User: The target is a thiol-disulfide isomerase from Leptospira, possibly just one domain of it.

Target sequence: MIVLDFWATWCEPCAKAVPTINEWKHSVSETDFVFRGINTDTTEPLDKIKKDMIRLNMSYPTLLDKDWKMTDFYKVEGIPCVLVFDRSGKIVYRQYGLEKEDLTGLLIRSHVWAKSDLP

Starting nanobody, numbered sequentially: QVQLQESGGGLVQPGGSLRLSCTASESLYGIYQVGWYRQISGKERELVARIRSEGGEADYSDSVKGRFTITRDNTKNTVYLQMNSLKRGDTAVYYCNAAEPSKDVMRFIWGQGTQVTVSS

The predicted pose of the binder on its target:
């Protein structure tokens, strides 16, 4: 399973979502789930993006989507946006906005997805 | 929720100029990453130019640097794309895009597009 977190440095709701995503990541198996940020800033230098990742305590690495090719291809209509992919590359979950109250549901879903995504 | 409307597209000769306008239905105050994308027929949509609300800094794709200029007029709720030295390869549908605050989400907003055709 692959979890993508679409975010930007200017996005206050994205910053508020990070603690919940960190807890989600740490509550699931690393053999079953891979977490990656997708940064949607277009003009920010890489060193500033890295400083913001440290400031936000992001526990997962980020990829740069400077041209919005991923954002447009996956039809991301706002941020934060969480996409979950199965092993075949199919999107099985899409959520805009993320709060601490969402964590229990995400853990239940993650358990189901890990069982369903077996070869 | 904010709506974006493009205008100023049309037919122009190579070497000519056009100015595109993107007018918001509400104030641009608090609207982020206002910019222009284009879709050349048979290709994926690509970034042309973008300007952030707080910094005023602009980012341009390599194919338009030095020829296109993005500006923002908050008093008219409008973002402009001045296109100079137009080439046949600039023929595309041009879309305005922005990010609007909505509770726990920064929502991406798209206009319907305006056609620019560079032809002799």
């Amino acid at each position: 399973m692959i979890v993508l977190d679409f975010w930007a440095t200017w996005c206050e709701p994205c910053a508020k979502a990070v603690p919940t995503i960190n807890e989600w990541k740490h509550s699931v198996s690393e053999t079953d789930f891979v977490f990656r940020g997708i940064n949607t800033d277009t003009t920010e230098p890489l060193d500033k993006i890295k400083k913001d990742m440290i400031r936000l305590n992001m526990s997962y690495p980020t990829l740069l989507d400077k041209d919005w090719k991923m954002t447009d291809f996956y039809k991301v209509e706002g941020i934060p946006c969480v996409l979950v992919f199965d092993r075949s590359g199919k999107i099985v979950y899409r959520q805009y906005g993320l709060e601490k109250e969402d964590l229990t549901g995400l853990l239940i879903r993650s358990h189901v997805w890990a069982k369903s995504d077996l070869p | 929720q904010v709506q974006l409307q493009e205008s100023g597209g049309g037919l122009v000769q190579p070497g000519g100029s056009l100015r595109l306008s993107c007018t918001a239905s509400e104030s641009l105050y608090g609207i982020y990453q206002v910019g222009w994308y284009r879709q050349i027929s048979g290709k994926e949509r690509e970034l042309v130019a973008r300007i952030r609300s707080e910094g005023g800094e602009a980012d341009y794709s390599d194919s338009v640097k030095g020829r296109f200029t993005i500006t923002r007029d908050n008093t008219k709720n409008t973002v402009y794309l001045q296109m100079n030295s137009l080439k046949r390869g600039d023929t595309a549908v041009y879309y305005c895009n922005a990010a609007e605050p909505s509770k726990d989400v920064m929502r991406f907003i798209w206009g319907q597009g305006t056609q620019v055709t560079v032809s002799s």

Every structure and outcome discussed here is a computational prediction rather than a measurement.

What does M106→Y do in the binder's CDR3?

Reply: The predicted result is essentially unchanged, so the parent sequence stays. Like methionine, tyrosine lies against the target's W10, C11 and P13 and keeps a backbone hydrogen bond to I79. The ring appears to fit without adding anything.

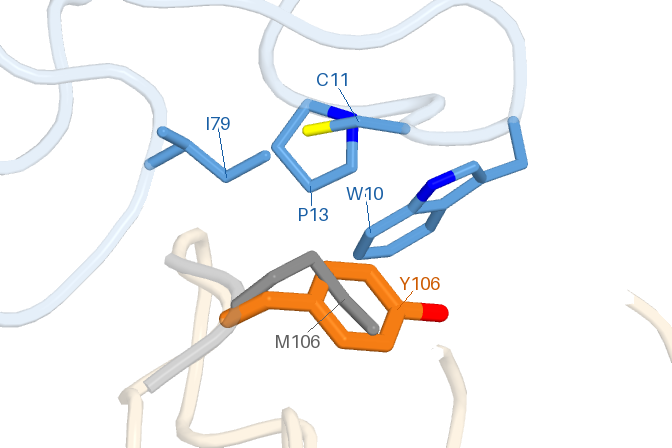
M106→Y beside target W10, C11, P13 and I79, with the old side chain gray, the new one orange and target residues blue. Throughout, dashed lines are the polar contacts of just the one model drawn; only those that persist from model to model count as bonds in the text.

User: What about R52→W in CDR2?

Reply: It gives a predicted loss and is dropped. Arginine forms a salt bridge with the target's E44, whereas tryptophan rests against the target's W10 instead. The new aromatic contact may be a poor exchange for the charge pair.

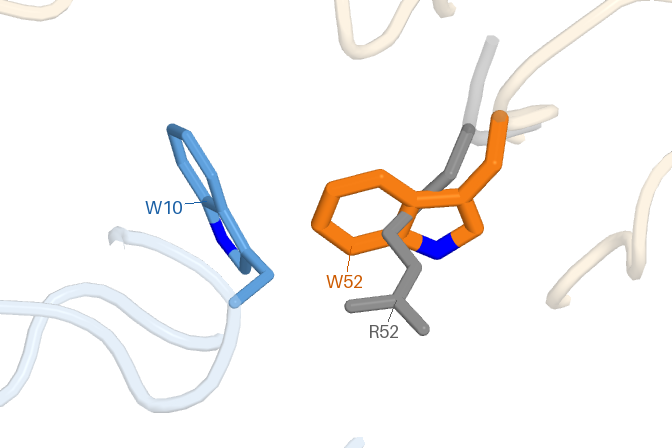
R52→W near target W10, with the old binder superimposed on the new pose.

User: And R107→W in CDR3?

Reply: The modelled interface improves, and this variant becomes the parent sequence. Arginine only grazes the target's E77 and G78, while tryptophan settles against E77 and Y96. Its broad ring probably covers this surface better. The gain comes even though binder R52 loses its salt bridge to target E44.

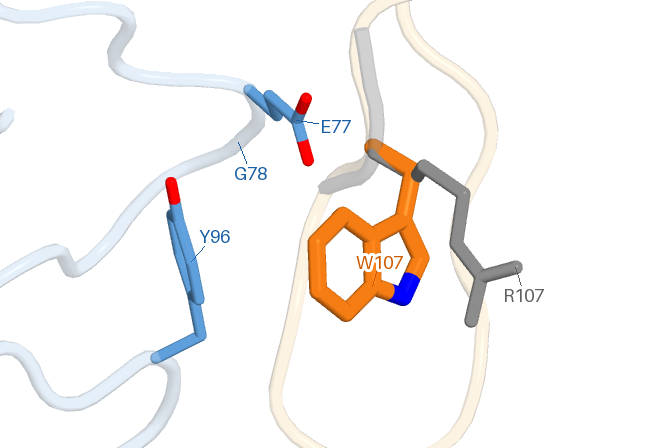
R107→W with target E77, G78 and Y96.

User: With W107 in place, what does Q33→N do in CDR1?

Reply: The prediction holds level, and Q33 stays. Both amides touch the target's W10, so the shorter one seems to suffice. Binder R52 also regains its salt bridge to target E44, with no evident benefit.

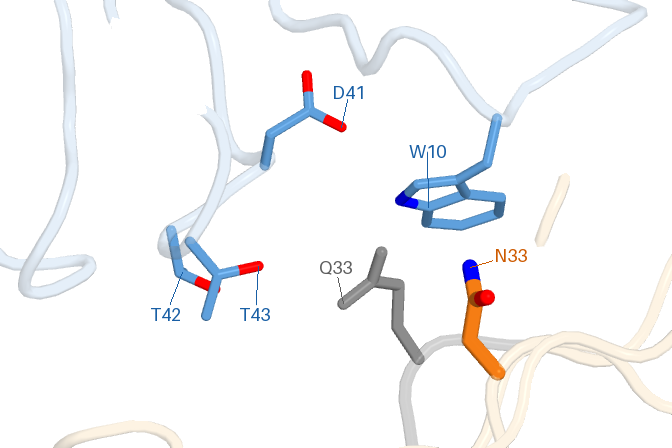
Q33→N with target W10, D41, T42 and T43.

User: How does D104→P fare in CDR3?

Reply: It is neutral in the model and is not kept. Proline removes a negative charge close to the target's E99 and touches both G97 and E99. However, binder K103 now lies near target K16, so one like-charge pairing may simply replace another.

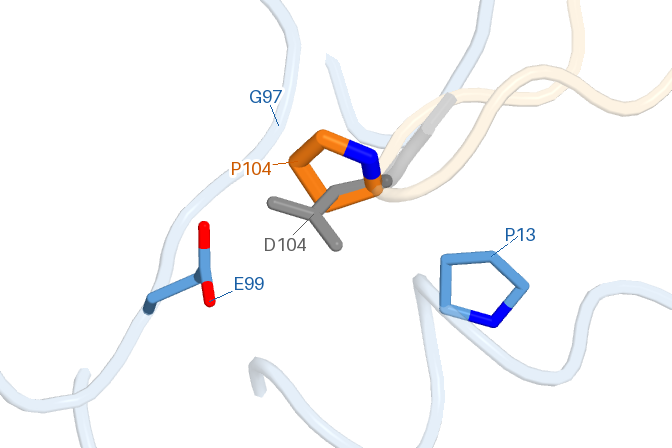
D104→P with target P13, G97 and E99.

User: What happens with D59→R in CDR2?

Reply: The modelled interface deteriorates, so D59 remains. Aspartate sits against the target's T43; arginine gives up that contact and forms a salt bridge with target E44. Binder R52 pairs with the same glutamate, so a second long, positive side chain may crowd this spot.

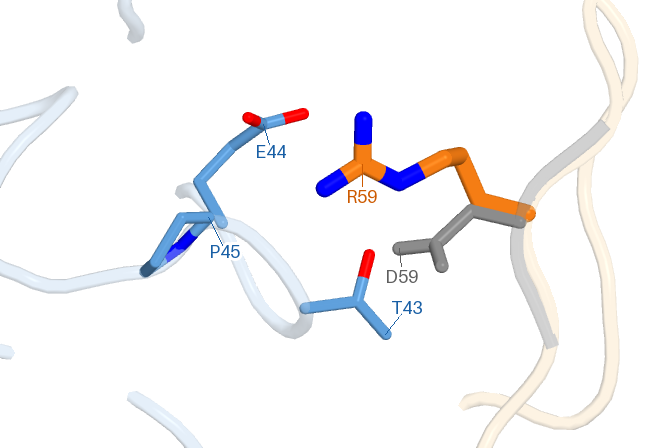
D59→R near target T43, E44 and P45, with the old binder superimposed on the new pose.

User: What does V105→G do in CDR3?

Reply: It brings a large predicted loss and is discarded. Valine nestles against the target's G78 and Y96, whereas the glycine variant has no reliable modelled placement. Removing the side chain probably takes away a hydrophobic anchor and loosens the loop.

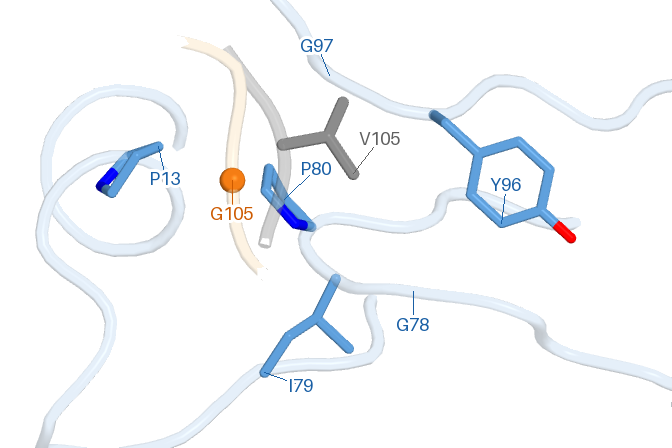
V105→G with target P13, G78, I79, P80, Y96 and G97.

User: And D59→S?

Reply: There is no appreciable predicted change, and the parent sequence stands. Serine keeps the contact with the target's T43, which suggests that this position does not need a negative charge.

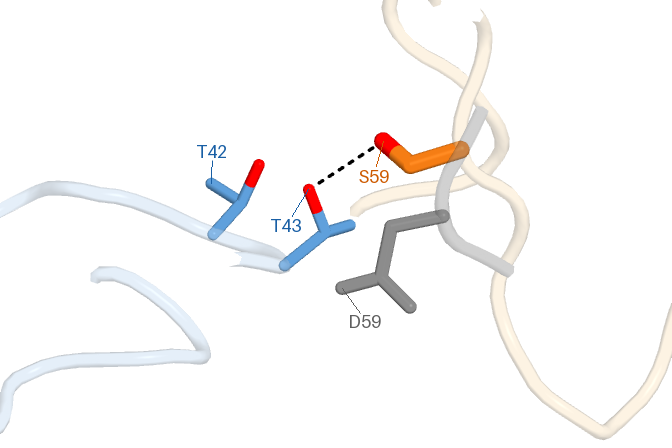
D59→S with target T42 and T43.

User: How about V105→I?

Reply: The result is a predicted loss, so valine stays. Isoleucine keeps the contacts with the target's G78 and Y96 and also reaches G97, but neighboring binder D104 loses touch with target E99. The extra carbon may nudge the loop out of a snug fit.

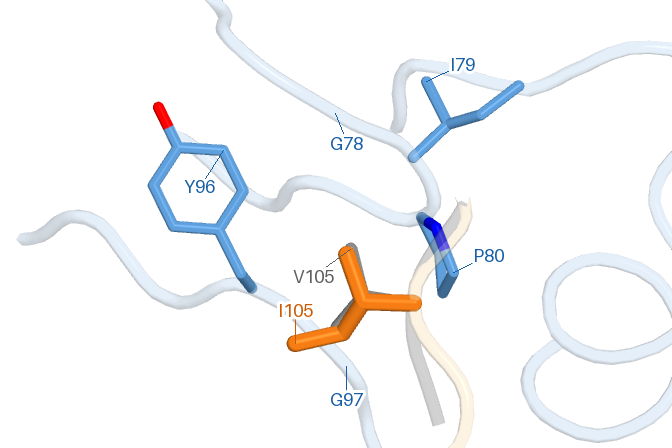
V105→I with target G78, I79, P80, Y96 and G97.

User: What comes of F108→P in CDR3?

Reply: The modelled interface deteriorates sharply, and the substitution is dropped. Phenylalanine lies among the target's W68, V76, E77, G78 and I79, and its backbone hydrogen-bonds to E77. With proline, the binder cannot be placed with confidence. Proline lacks both the aromatic ring and a backbone NH, and either could matter.

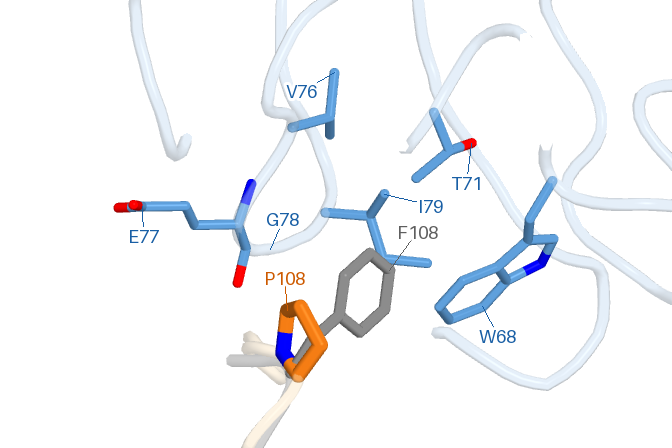
F108→P with target W68, T71, V76, E77, G78 and I79, the variant superimposed on the earlier design's pose.

User: What about Q33→E?

Reply: The prediction is much the same, so glutamine remains. Glutamate keeps the contact with the target's W10 and adds a hydrogen bond to it, but also brings a negative charge near target D41. The two effects may cancel.

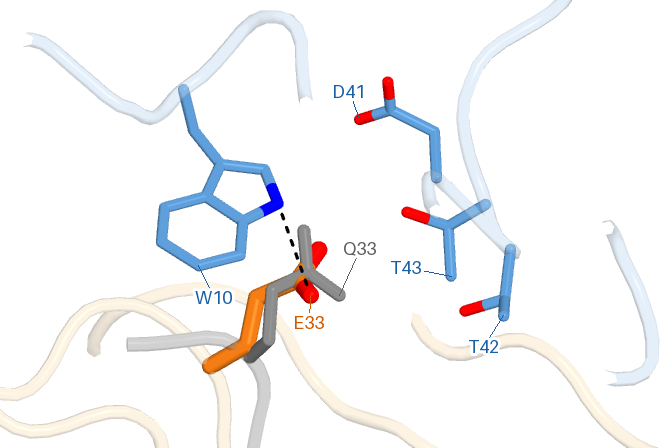
Q33→E with target W10, D41, T42 and T43.

User: What does D59→G do?

Reply: It leaves the modelled outcome about where it was and is not adopted. Glycine hardly reaches the target's T43, so that contact seems dispensable. This suggests that arginine's trouble here comes from its bulk or charge.

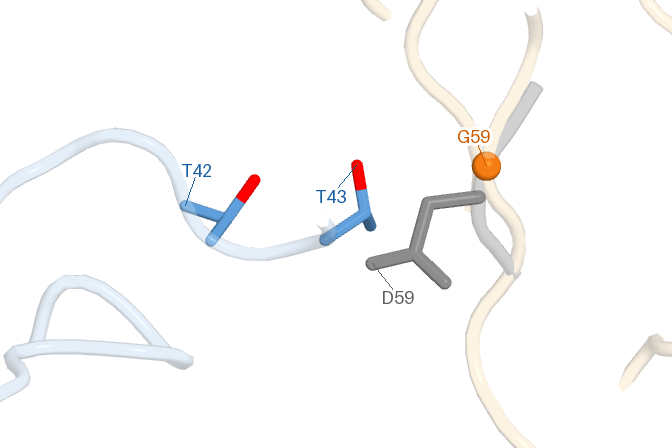
D59→G with target T42 and T43.

User: And F108→V?

Reply: A large predicted loss rules it out. No dependable pose emerges, so there are no new contacts to compare. Valine is hydrophobic and retains a backbone NH, but it is probably too short, or wrongly branched, to replace the ring between the target's W68 and I79.

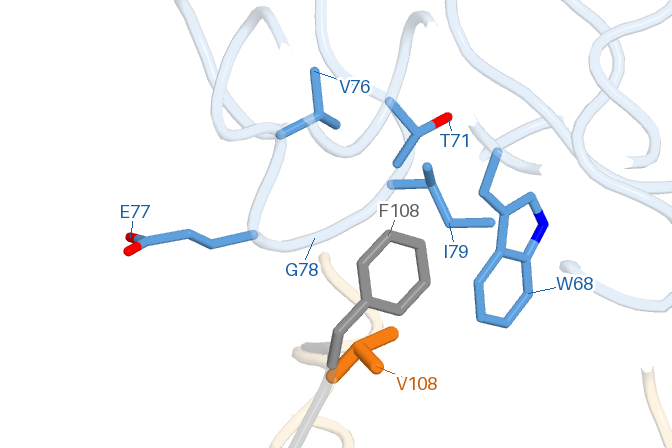
F108→V with target W68, T71, V76, E77, G78 and I79.

User: How does D104→S turn out?

Reply: The model shows neither gain nor loss, and the parent sequence is retained. Serine still touches the target's E99 and replaces the like-charge pairing with a hydrogen bond. That sounds favorable, but removing the repulsion is apparently not enough.

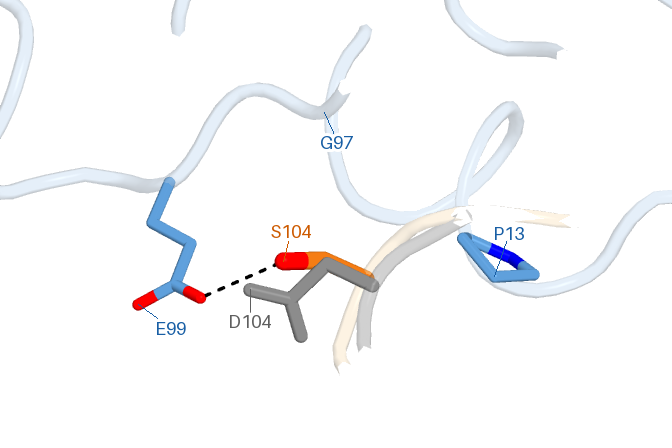
D104→S with target P13, G97 and E99.

User: What about R50→H in CDR2?

Reply: It makes little predicted difference, so R50 stays. Arginine rests on the target's T42, while histidine hydrogen-bonds to T42 and T43 and lies against T43. These threonines seem to accept either polar side chain.

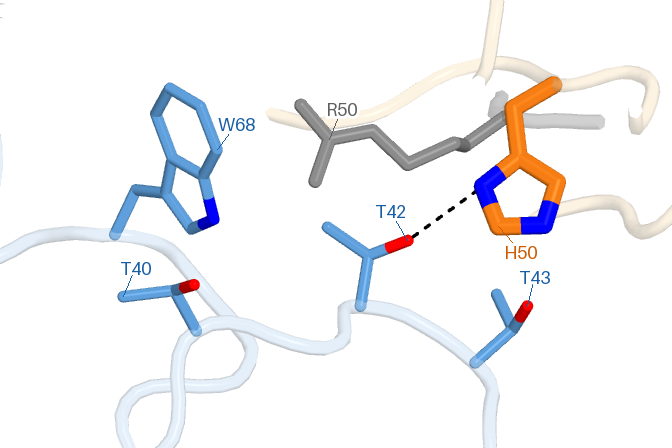
R50→H with target T40, T42, T43 and W68.

User: What happens with F108→A?

Reply: The modelled interface deteriorates, and phenylalanine is kept. Alanine preserves the backbone hydrogen bond to the target's E77 but loses the packing against W68, V76, E77, G78 and I79, which points to the ring's importance. The loss is milder than with valine or proline, perhaps because those also constrain the backbone.

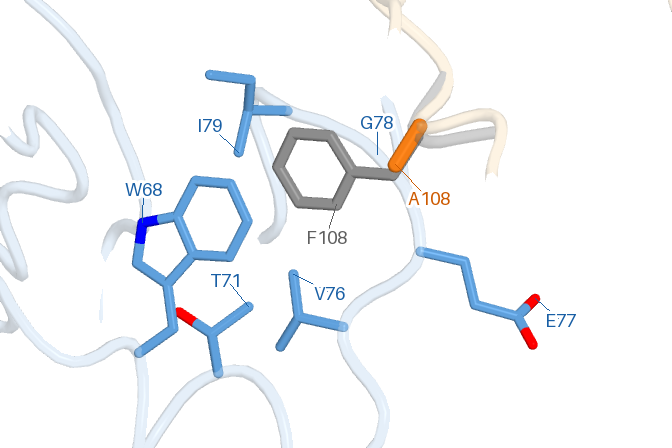
F108→A with target W68, T71, V76, E77, G78 and I79.

User: And D104→G?

Reply: This is a predicted gain, and the variant becomes the parent sequence. The charge beside the target's E99 disappears, and glycine only brushes P13, P80 and G97. Since proline and serine also remove the charge without helping, glycine's small size or backbone freedom may let the loop settle. The salt bridge from binder R52 to target E44 returns too, but it does so in neutral and losing variants as well.

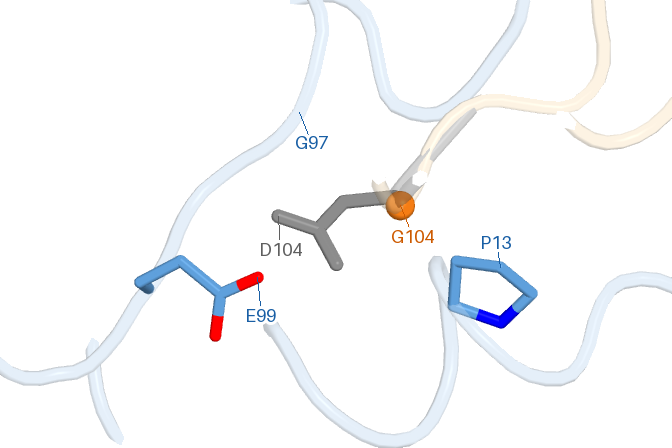
D104→G with target P13, G97 and E99.

User: What does M106→Y do alongside G104 and W107?

Reply: Here it produces a predicted loss, so methionine stays. Tyrosine keeps the contacts with the target's W10 and P13 and the backbone hydrogen bond to I79, but no longer touches C11. Flexible methionine may suit the altered loop better, and a substitution that is neutral in one background can be costly in another.

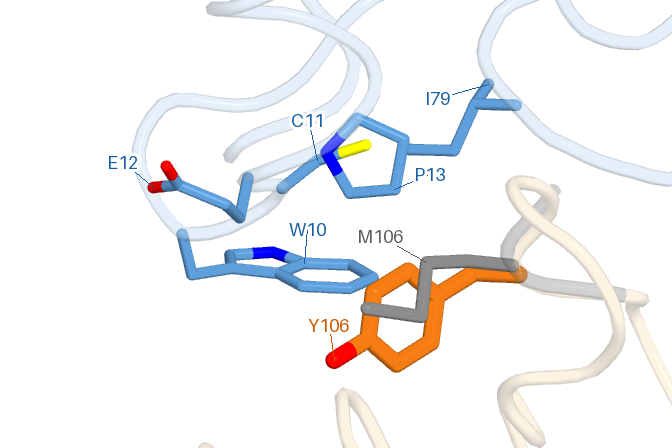
M106→Y with target W10, C11, E12, P13 and I79.

User: Which design comes out best overall?

Reply: The one carrying R107→W and D104→G. It is a predicted gain over the starting nanobody, and its interface is modelled with moderate confidence.

Final sequence: QVQLQESGGGLVQPGGSLRLSCTASESLYGIYQVGWYRQISGKERELVARIRSEGGEADYSDSVKGRFTITRDNTKNTVYLQMNSLKRGDTAVYYCNAAEPSKGVMWFIWGQGTQVTVSS

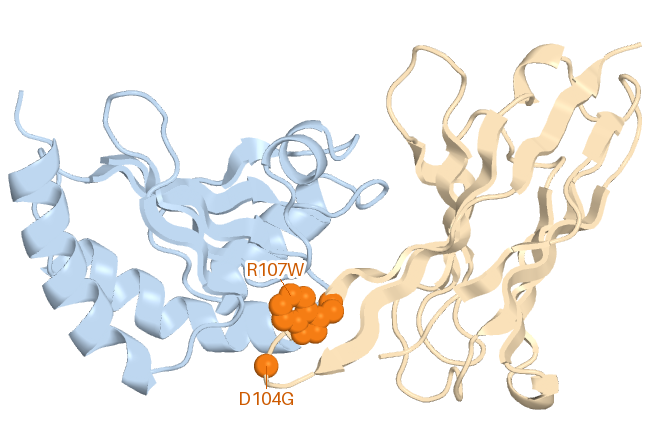
The final complex, with the target pale blue, the binder pale orange and side chains that differ from the start as orange spheres.

User: What does this target want from a binder?

Reply: The predictions favor a closely fitted CDR3, with binder positions 105 to 108 carrying the interface. They prefer valine at 105 against target G78 and Y96, flexible methionine at 106 against W10, C11 and P13, and tryptophan at 107 against E77 and Y96. At 108 they favor phenylalanine, whose ring in the final model meets target W10, W68 and V76 through I79. Backbone hydrogen bonds join binder 106 to target I79 and binder 108 to target E77. Just before this stretch, glycine does best at 104.

Outside CDR3, the models prefer arginine to tryptophan at binder 52, near target E44. Binder 33 and 50 accept the polar alternatives tried, and 59 tolerates small residues. The untested contacts include binder Y32 with target W10 and a salt bridge from binder R45 to target D72.

The predictions argue against shrinking or enlarging V105, replacing F108 with a small or branched residue or proline, placing arginine at 59, and using tyrosine at 106 in the final loop. An added hydrogen bond or salt bridge does not by itself bring a predicted gain; shape in CDR3 appears to count for more.